Scientist: The surface our nanobody covers is a largely helical face of a type II toxin-antitoxin system RelE/ParE family toxin, with arginines and aspartates around a patch of leucine and methionine.

The target is: MTSVRWTHSARRDYRNVLEWLNDRNPTAATRTADRIDDRLALLARMPQMGRSGRVEGTRELVISRTRYLVVYRFEETTDQILIVRLLHGAQRWPPG

The starting binder is: EVQLVESGGGLVQAGGSLRLFCAASGFIISNLYMAWLRQAPGKRREWVALISSDDSTYYADSVKDRFTISRDNAKNTVSLQMNSLKPEDTAIYFCARITRTKNDLWGQGTQVTVSS

Here is the predicted structure of the unmutated complex.
């Protein structure tokens, strides 16, 4: 199974998404968290399911039925996934 | 007794269409992760399309917008509509039940040959 790691920024992104949703609708926060976690578990089984990313060397996985996008790298030689960012559809990517 | 059986493969001209079917027996496919993969001669098996437990779909870049995966819970089947076929799509196509625990179930495959 492909190993999955998170950057500090990605961990912060995930926490921020859950906090934002919990402030508005705790039930939606739970469903969104479950959906994100489910897609990431699937990504570990199929690392290339995301599209080629806008930043070279990255791939992007749209979390269907949400406004969220996972930006990640897949290192084929080490069989590792690095989650770089979790973005809301309103956020600019890449920055600047 | 638990098995997946693919059908619908064949020879088709480039630009043509085929629809593959995958029939499941011994288990119910609703709410399961089901996928189509393919293996061309001399190449590794690669993923093609996935339908997730909530019916969200995902596609490999090489087939996006040409192929459509779908599930028919009443018939307990998964299908793959393949349009605008290219010679590069020539492969044995496999239906699979994908789990988080590596207990995947695979069919025997169906040959798709796209002539130029």
């Amino acid at each position: 199974m492909t190993s999955v790691r998170w950057t500090h920024s990605a961990r912060r992104d995930y926490r921020n998404v859950l906090e934002w949703l919990n402030d508005r609708n705790p039930t939606a926060a739970t469903r969104t968290a479950d959906r994100i976690d489910d897609r990431l578990a699937l990504l570990a089984r199929m690392p290339q399911m995301g599209r080629s990313g806008r930043v070279e060397g990255t791939r992007e996985l749209v979390i269907s039925r949400t406004r969220y996008l996972v930006v990640y790298r897949f290192e084929e030689t080490t069989d590792q996934i690095l989650i770089v960012r979790l973005l809301h559809g309103a956020q600019r990517w890449p920055p600047g | 007794e638990v098995q997946l059986v693919e059908s619908g493969g064949g020879l088709v001209q480039a630009g043509g269409s085929l629809r593959l079917f995958c029939a499941a027996s011994g288990f119910i496919i609703s709410n399961l992760y089901m996928a189509w993969l393919r293996q061309a001669p001399g190449k590794r098996r690669e993923w093609v399309a996935l339908i997730s437990s909530d019916d969200s779909t995902y596609y490999a870049d090489s087939v996006k917008d040409r192929f459509t995966i779908s599930r028919d819970n009443a018939k307990n089947t998964v299908s793959l509509q393949m349009n605008s076929l290219k010679p590069e799509d020539t492969a044995i196509y496999f239906c699979a039940r994908i789990t988080r625990t590596k207990n995947d179930l695979w069919g025997q495959g169906t040959q798709v040959t796209v002539s130029s």

Colleague: The structures and binding effects all come from computation, with nothing measured. Numbering runs sequentially along each chain, without an antibody scheme.

Scientist: The first edit is D54G in CDR2. Binder Asp54 forms salt bridges with target Arg35 and Arg39 and a backbone hydrogen bond with Arg65. Does the edit raise, lower or preserve binding?

Colleague: It lowers predicted binding, so the start remains our working design. The variant cannot be placed reliably on the target, so blaming the lost negative charge is only an inference.

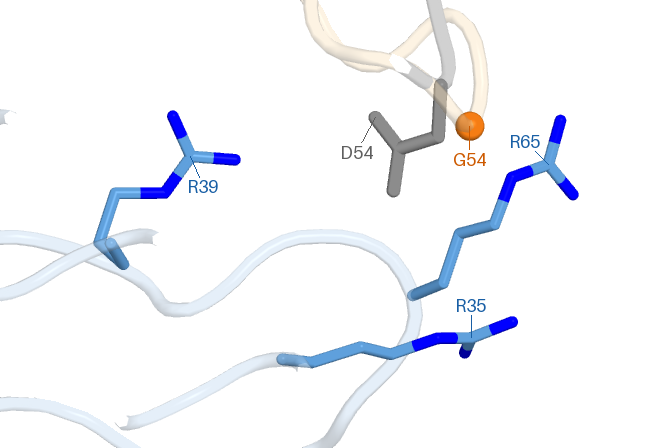
D54G beside target Arg35, Arg39 and Arg65, with the old side chain gray, the new one orange and target residues blue. These views use one predicted model apiece and draw its polar contacts as dashes; the description keeps to bonds found in a majority of the models.

Scientist: In CDR3, Arg100 pairs with target Asp38 and touches Ala41. Does R100F show enhanced affinity over the working design?

Colleague: No, predicted affinity is diminished, and we keep arginine. No trustworthy binding arrangement emerges, though losing the charge that complements target Asp38 may matter.

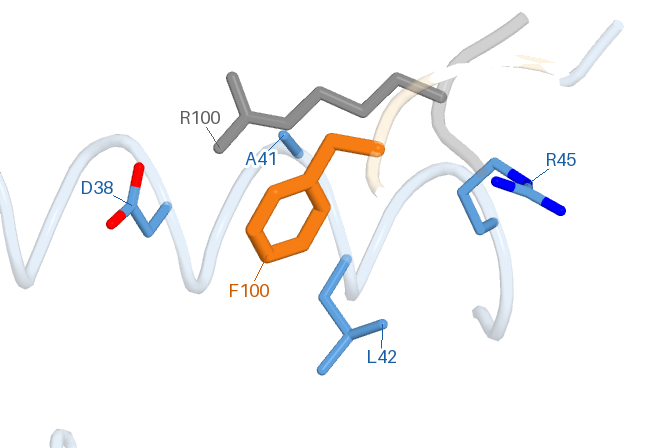
R100F with target Asp38, Ala41, Leu42 and Arg45.

Scientist: Next come I28T and Y33H in CDR1. Ile28 has no lasting target contact, while Tyr33 rests against target Leu42. Does this variant bind more tightly?

Colleague: Yes, far more tightly in the prediction, and it becomes the working design. His33 keeps the Leu42 contact and also touches and hydrogen-bonds to target Asp38, while Thr28 makes no steady contact. A smaller polar ring plausibly suits this border between acidic and hydrophobic surface, but the trial cannot separate the two edits.

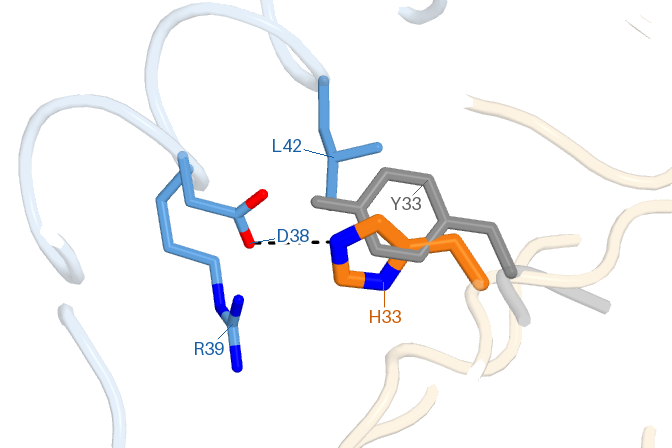
Y33H with target Asp38, Arg39 and Leu42.

Scientist: Binder Asp54 now pairs with target Arg35, Arg39 and Arg65, and Thr99 in CDR3 has a backbone hydrogen bond with target Arg45. True or false: D54K with T99K makes a weaker binder.

Colleague: True, it is predicted to be much weaker, and neither edit stays. Lys99 keeps the backbone bond, but Lys54 loses the salt bridges and puts positive charge beside target Arg65. That reversal is the likelier cause, although it is not isolated here.

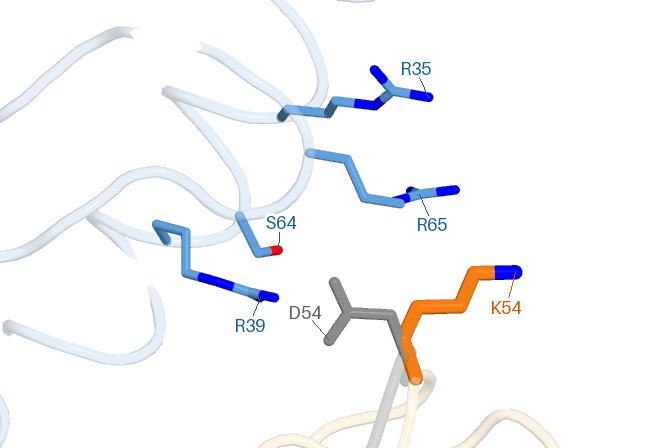
D54K with target Arg35, Arg39, Ser64 and Arg65.

Scientist: Ser56 in CDR2 hydrogen-bonds to target Ser64. What does S56D do to binding?

Colleague: It raises predicted binding and joins the working design. Asp56 keeps that bond and adds salt bridges to target Arg39 and Arg65, although binder Asp54 loses its own bond to Ser64. The arginine cluster seems to welcome a second carboxylate.

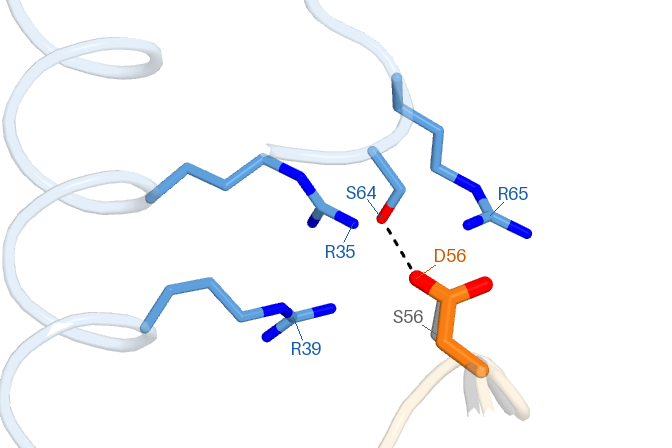
S56D with target Arg35, Arg39, Ser64 and Arg65.

Scientist: Leu50 in CDR2 lies against target Leu42. Does L50Y enhance affinity?

Colleague: No, computed affinity is greatly diminished, so leucine stays. Tyrosine reaches target Met46 and Met49 as well as Leu42, but binder Asp56 loses target Arg65, and framework Asp61 loses target Gln48. The larger ring may push the partners out of register.

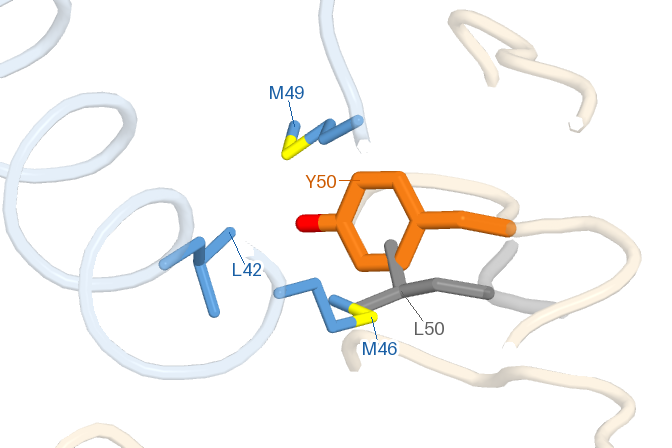
L50Y with target Leu42, Met46 and Met49.

Scientist: Tyr58 in CDR2 contacts target Met46, Met49 and Leu61, and binder Thr99 still has its backbone bond with target Arg45. With Y58S and T99S, is binding tighter?

Colleague: No, it is modelled as far less tight, and both are dropped. Ser99 preserves the backbone bond, but Ser58 reaches only Met49, and binder Asp56 loses its salt bridges. Removing the ring may leave the hydrophobic patch poorly covered, though either edit could contribute.

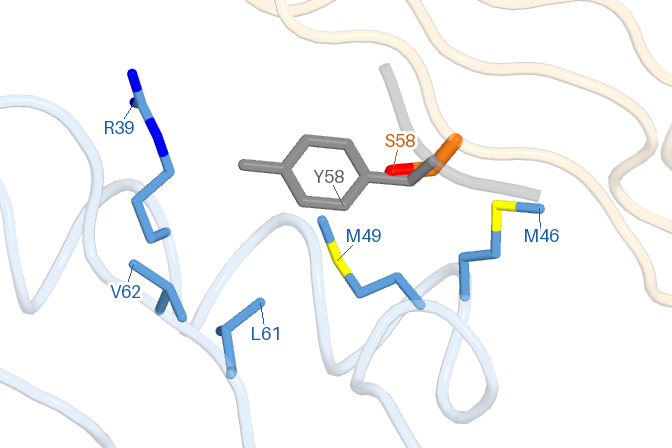
Y58S with target Arg39, Met46, Met49 and Leu61.

Scientist: True or false: T99I alone, replacing the threonine whose backbone bonds to target Arg45, weakens the binder.

Colleague: False, it is predicted to become stronger, and Ile99 enters the working design. Isoleucine gives up that bond and has no steady target contact, so its own contacts do not explain the gain. However, binder Ile98 now touches target Leu42, and binder Arg100 hydrogen-bonds to the backbone of target Asp34. Perhaps CDR3 settles into a better shape.

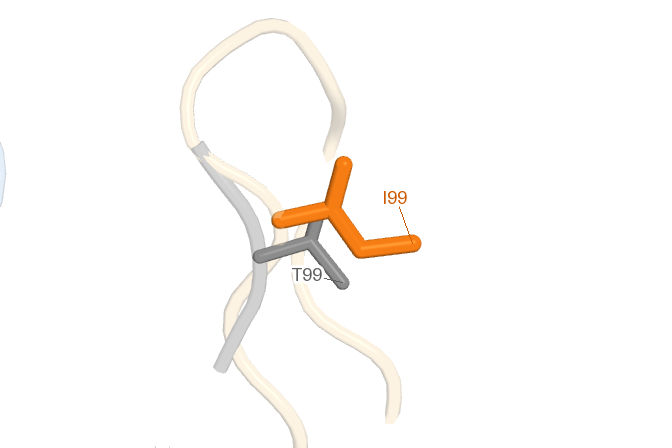
T99I, with no target residue near enough to draw.

Scientist: Binder Asp54 still pairs with target Arg35, Arg39 and Arg65. Does D54R raise, lower or preserve binding?

Colleague: It lowers predicted binding sharply and is discarded. Arg54 touches Arg65, but the salt bridges are gone, as is the one between binder Asp56 and Arg65. Repulsion has probably replaced attraction.

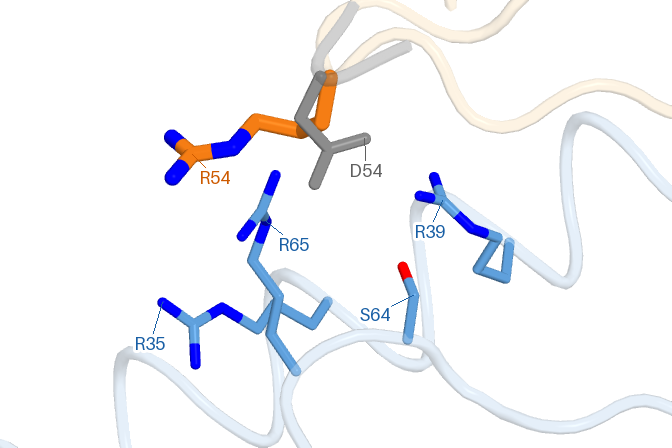
D54R with target Arg35, Arg39, Ser64 and Arg65.

Scientist: In the working design, Tyr58 sits against target Met49. Does Y58R show enhanced affinity?

Colleague: No, expected affinity is much diminished, so tyrosine remains. Arg58 still touches Met49 and hydrogen-bonds to its backbone, yet binder Asp56 loses target Ser64 and Arg65. A flexible cation is probably a poor substitute for a ring between methionines and arginines.

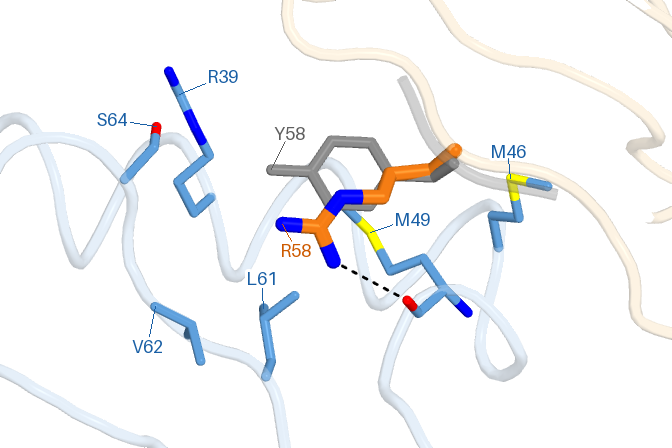
Y58R with target Arg39, Met46, Met49, Leu61 and Ser64.

Scientist: Now take L50E with Y58F, where the old residues touch target Leu42 and Met49, respectively. Does this variant bind more tightly?

Colleague: No, far less tightly by prediction, and neither edit is kept. There is no dependable complex to inspect. Burying glutamate against leucine could be costly, but we cannot tell that apart from losing the tyrosine hydroxyl.

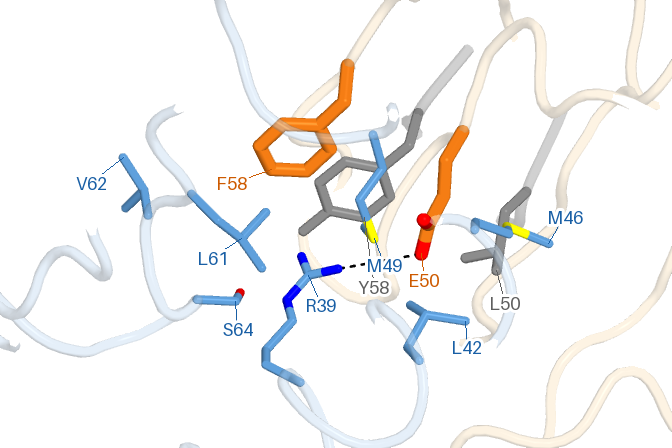
L50E and Y58F with target Arg39, Leu42, Met46, Met49 and Leu61.

Scientist: Binder Asp56 engages target Arg39, Ser64 and Arg65, while binder Arg100 pairs with target Asp34 and lies along Asp38 and Ala41. True or false: D56S with R100H weakens binding.

Colleague: True, computed binding is much weaker, so we keep neither. Ser56 only grazes Ser64, and His100 finds no stable partner. Losing salt bridges in both loops probably explains it, in unknown proportions.

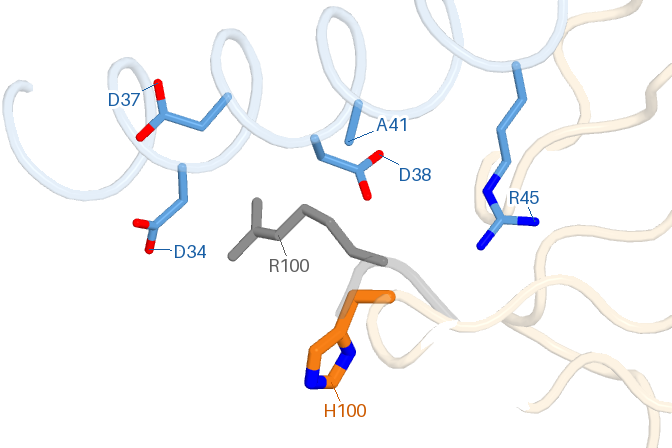
R100H with target Asp34, Asp37, Asp38, Ala41 and Arg45.

Scientist: D54Y replaces the aspartate paired with the target's arginine cluster. Which way does binding go?

Colleague: Predicted binding goes down, and the edit is dropped. Tyr54 leans on target Arg65 without any salt bridge, and binder Asp56 loses its bridge to that arginine. Aromatic contact apparently cannot replace the charge.

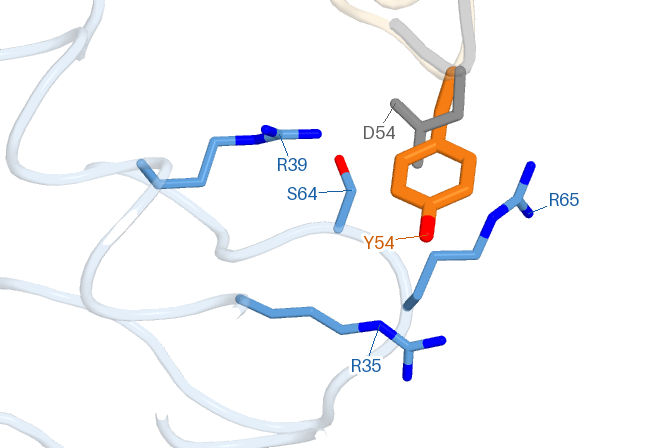
D54Y with target Arg35, Arg39, Ser64 and Arg65.

Scientist: Asp104 in CDR3 forms a salt bridge with target Arg45. Is affinity enhanced by D104S?

Colleague: No, modelled affinity is diminished, so aspartate stays. Serine hydrogen-bonds to Arg45, likely a weaker link than the charged pair, and binder Arg100 lets go of target Asp34.

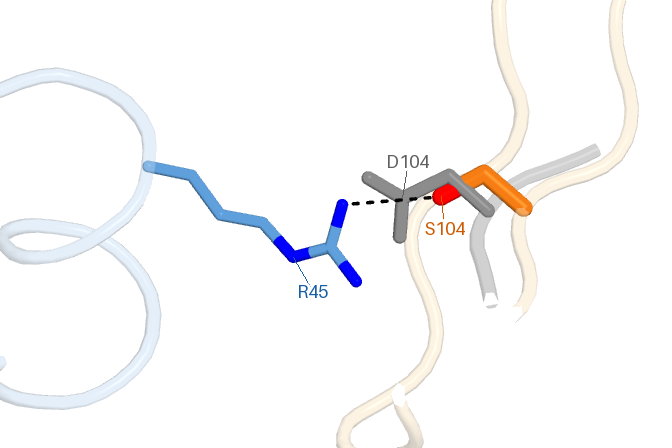
D104S with target Arg45.

Scientist: Ser52 in CDR2 just brushes target Arg39. Does the S52F variant bind more tightly than the working design?

Colleague: No, it is expected to bind far less tightly and is set aside. Phe52 contacts target Asp38, Arg39, Leu42 and Met49, but binder His33 loses Leu42, and binder Ile98 loses target Arg45. The ring may act as a wedge, gaining contacts at the expense of other residues.

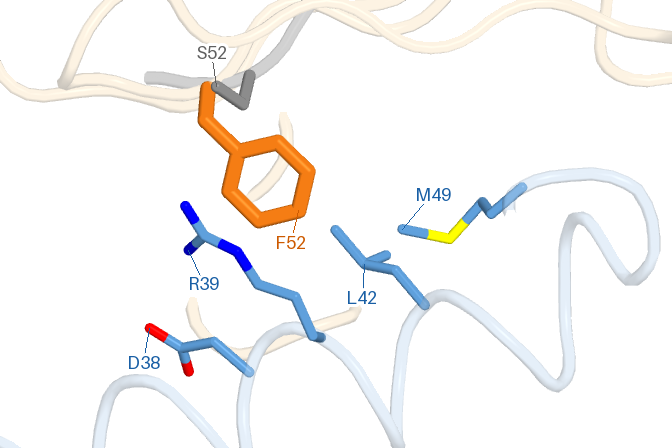
S52F with target Asp38, Arg39, Leu42 and Met49.

Scientist: True or false: S52R, at that same serine beside target Arg39, makes a weaker binder.

Colleague: True, much weaker in the prediction, so serine remains. Arg52 gains a salt bridge with target Asp38 but sits near the positive Arg39. Binder Asp54 loses target Arg35, and binder Asp56 loses target Arg65. Taken with phenylalanine, this suggests there is little room here.

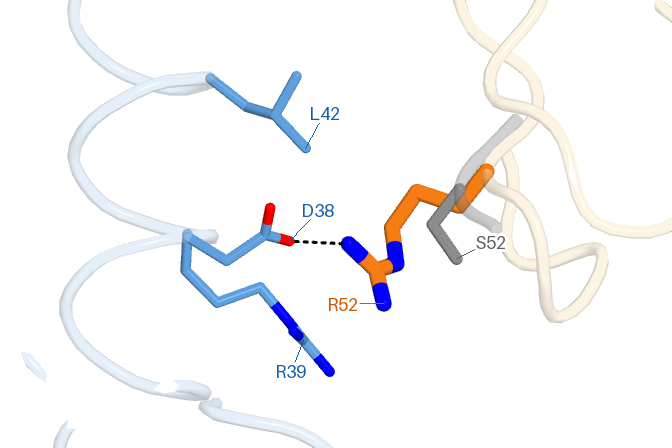
S52R with target Asp38, Arg39 and Leu42.

Scientist: D54S puts a small polar residue where aspartate bridges target Arg35, Arg39 and Arg65. Does it raise, lower or preserve binding?

Colleague: It lowers predicted binding greatly and is not kept. Ser54 offers only a hydrogen bond to Arg39, and binder Arg100 loses target Asp34 and Asp38. The missing negative charge is the likely thread through all the replacements at this position.

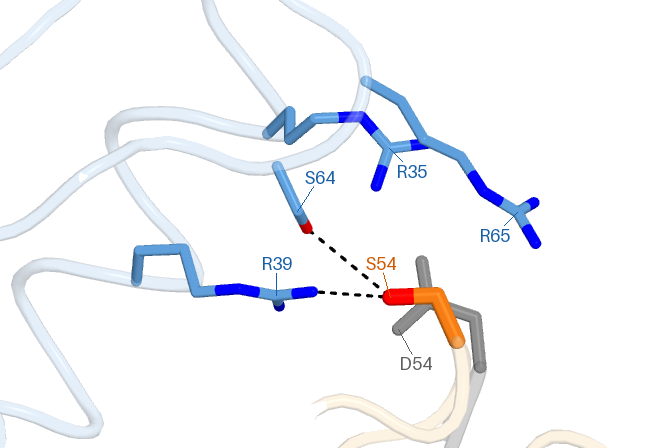
D54S with target Arg35, Arg39, Ser64 and Arg65.

Scientist: Binder Arg100 holds target Asp34 by both side chain and backbone, and touches Asp38 and Ala41. Does R100Y enhance affinity?

Colleague: No, computed affinity is diminished, and the working design stands. Tyr100 still touches Asp38 and Ala41 and hydrogen-bonds to Asp38, but Asp34 is released, and binder Ile98 loses target Leu42 and Arg45. This acidic stretch seems to prefer a long, positive side chain to a ring.

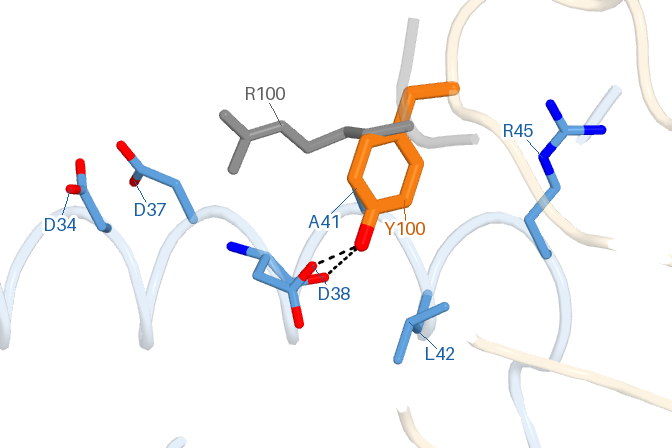
R100Y with target Asp34, Asp38, Ala41, Leu42 and Arg45.

Scientist: Which design comes out best overall?

Colleague: The one carrying I28T, Y33H, S56D and T99I. It is predicted to bind far better than the start, and its interface is modelled with confidence.

Its sequence is: EVQLVESGGGLVQAGGSLRLFCAASGFTISNLHMAWLRQAPGKRREWVALISSDDDTYYADSVKDRFTISRDNAKNTVSLQMNSLKPEDTAIYFCARIIRTKNDLWGQGTQVTVSS

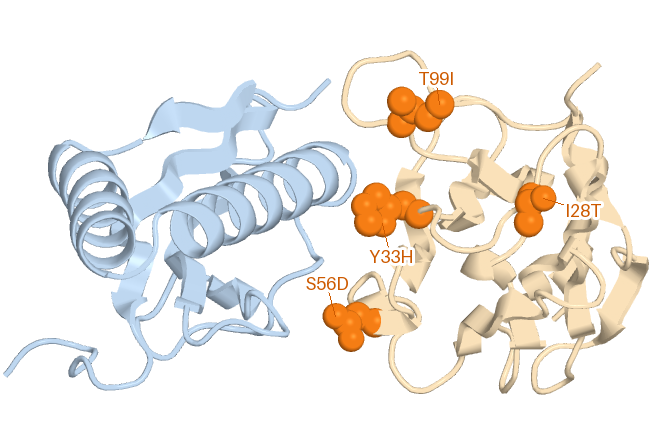
The whole final complex, with the target pale blue, the binder pale orange and side chains that differ from the start as orange spheres.

Scientist: So what does this target want from a binder?

Colleague: The predictions favor matched charges around a hydrophobic centre. On the binder, that means Asp54 and Asp56 facing the target cluster of Arg35, Arg39 and Arg65, Asp104 facing target Arg45, and Arg100 reaching target Asp34. Binder Leu50 and the ring of Tyr58 cover target Leu42 and Met49. Framework Trp47 touches target Arg45 and Met46, and framework Asp61 pairs with target Arg59, though no trial varies either.

They also favor binder His33 beside target Asp38, seen only together with Thr28, and Ile99, which may help by shaping CDR3. Binder position 52 appears to need a small side chain. Avoid neutral or positive residues at binder position 54, rings at 100, arginine at 58, and extra bulk at 50 or 52, where new contacts come with the loss of existing ones.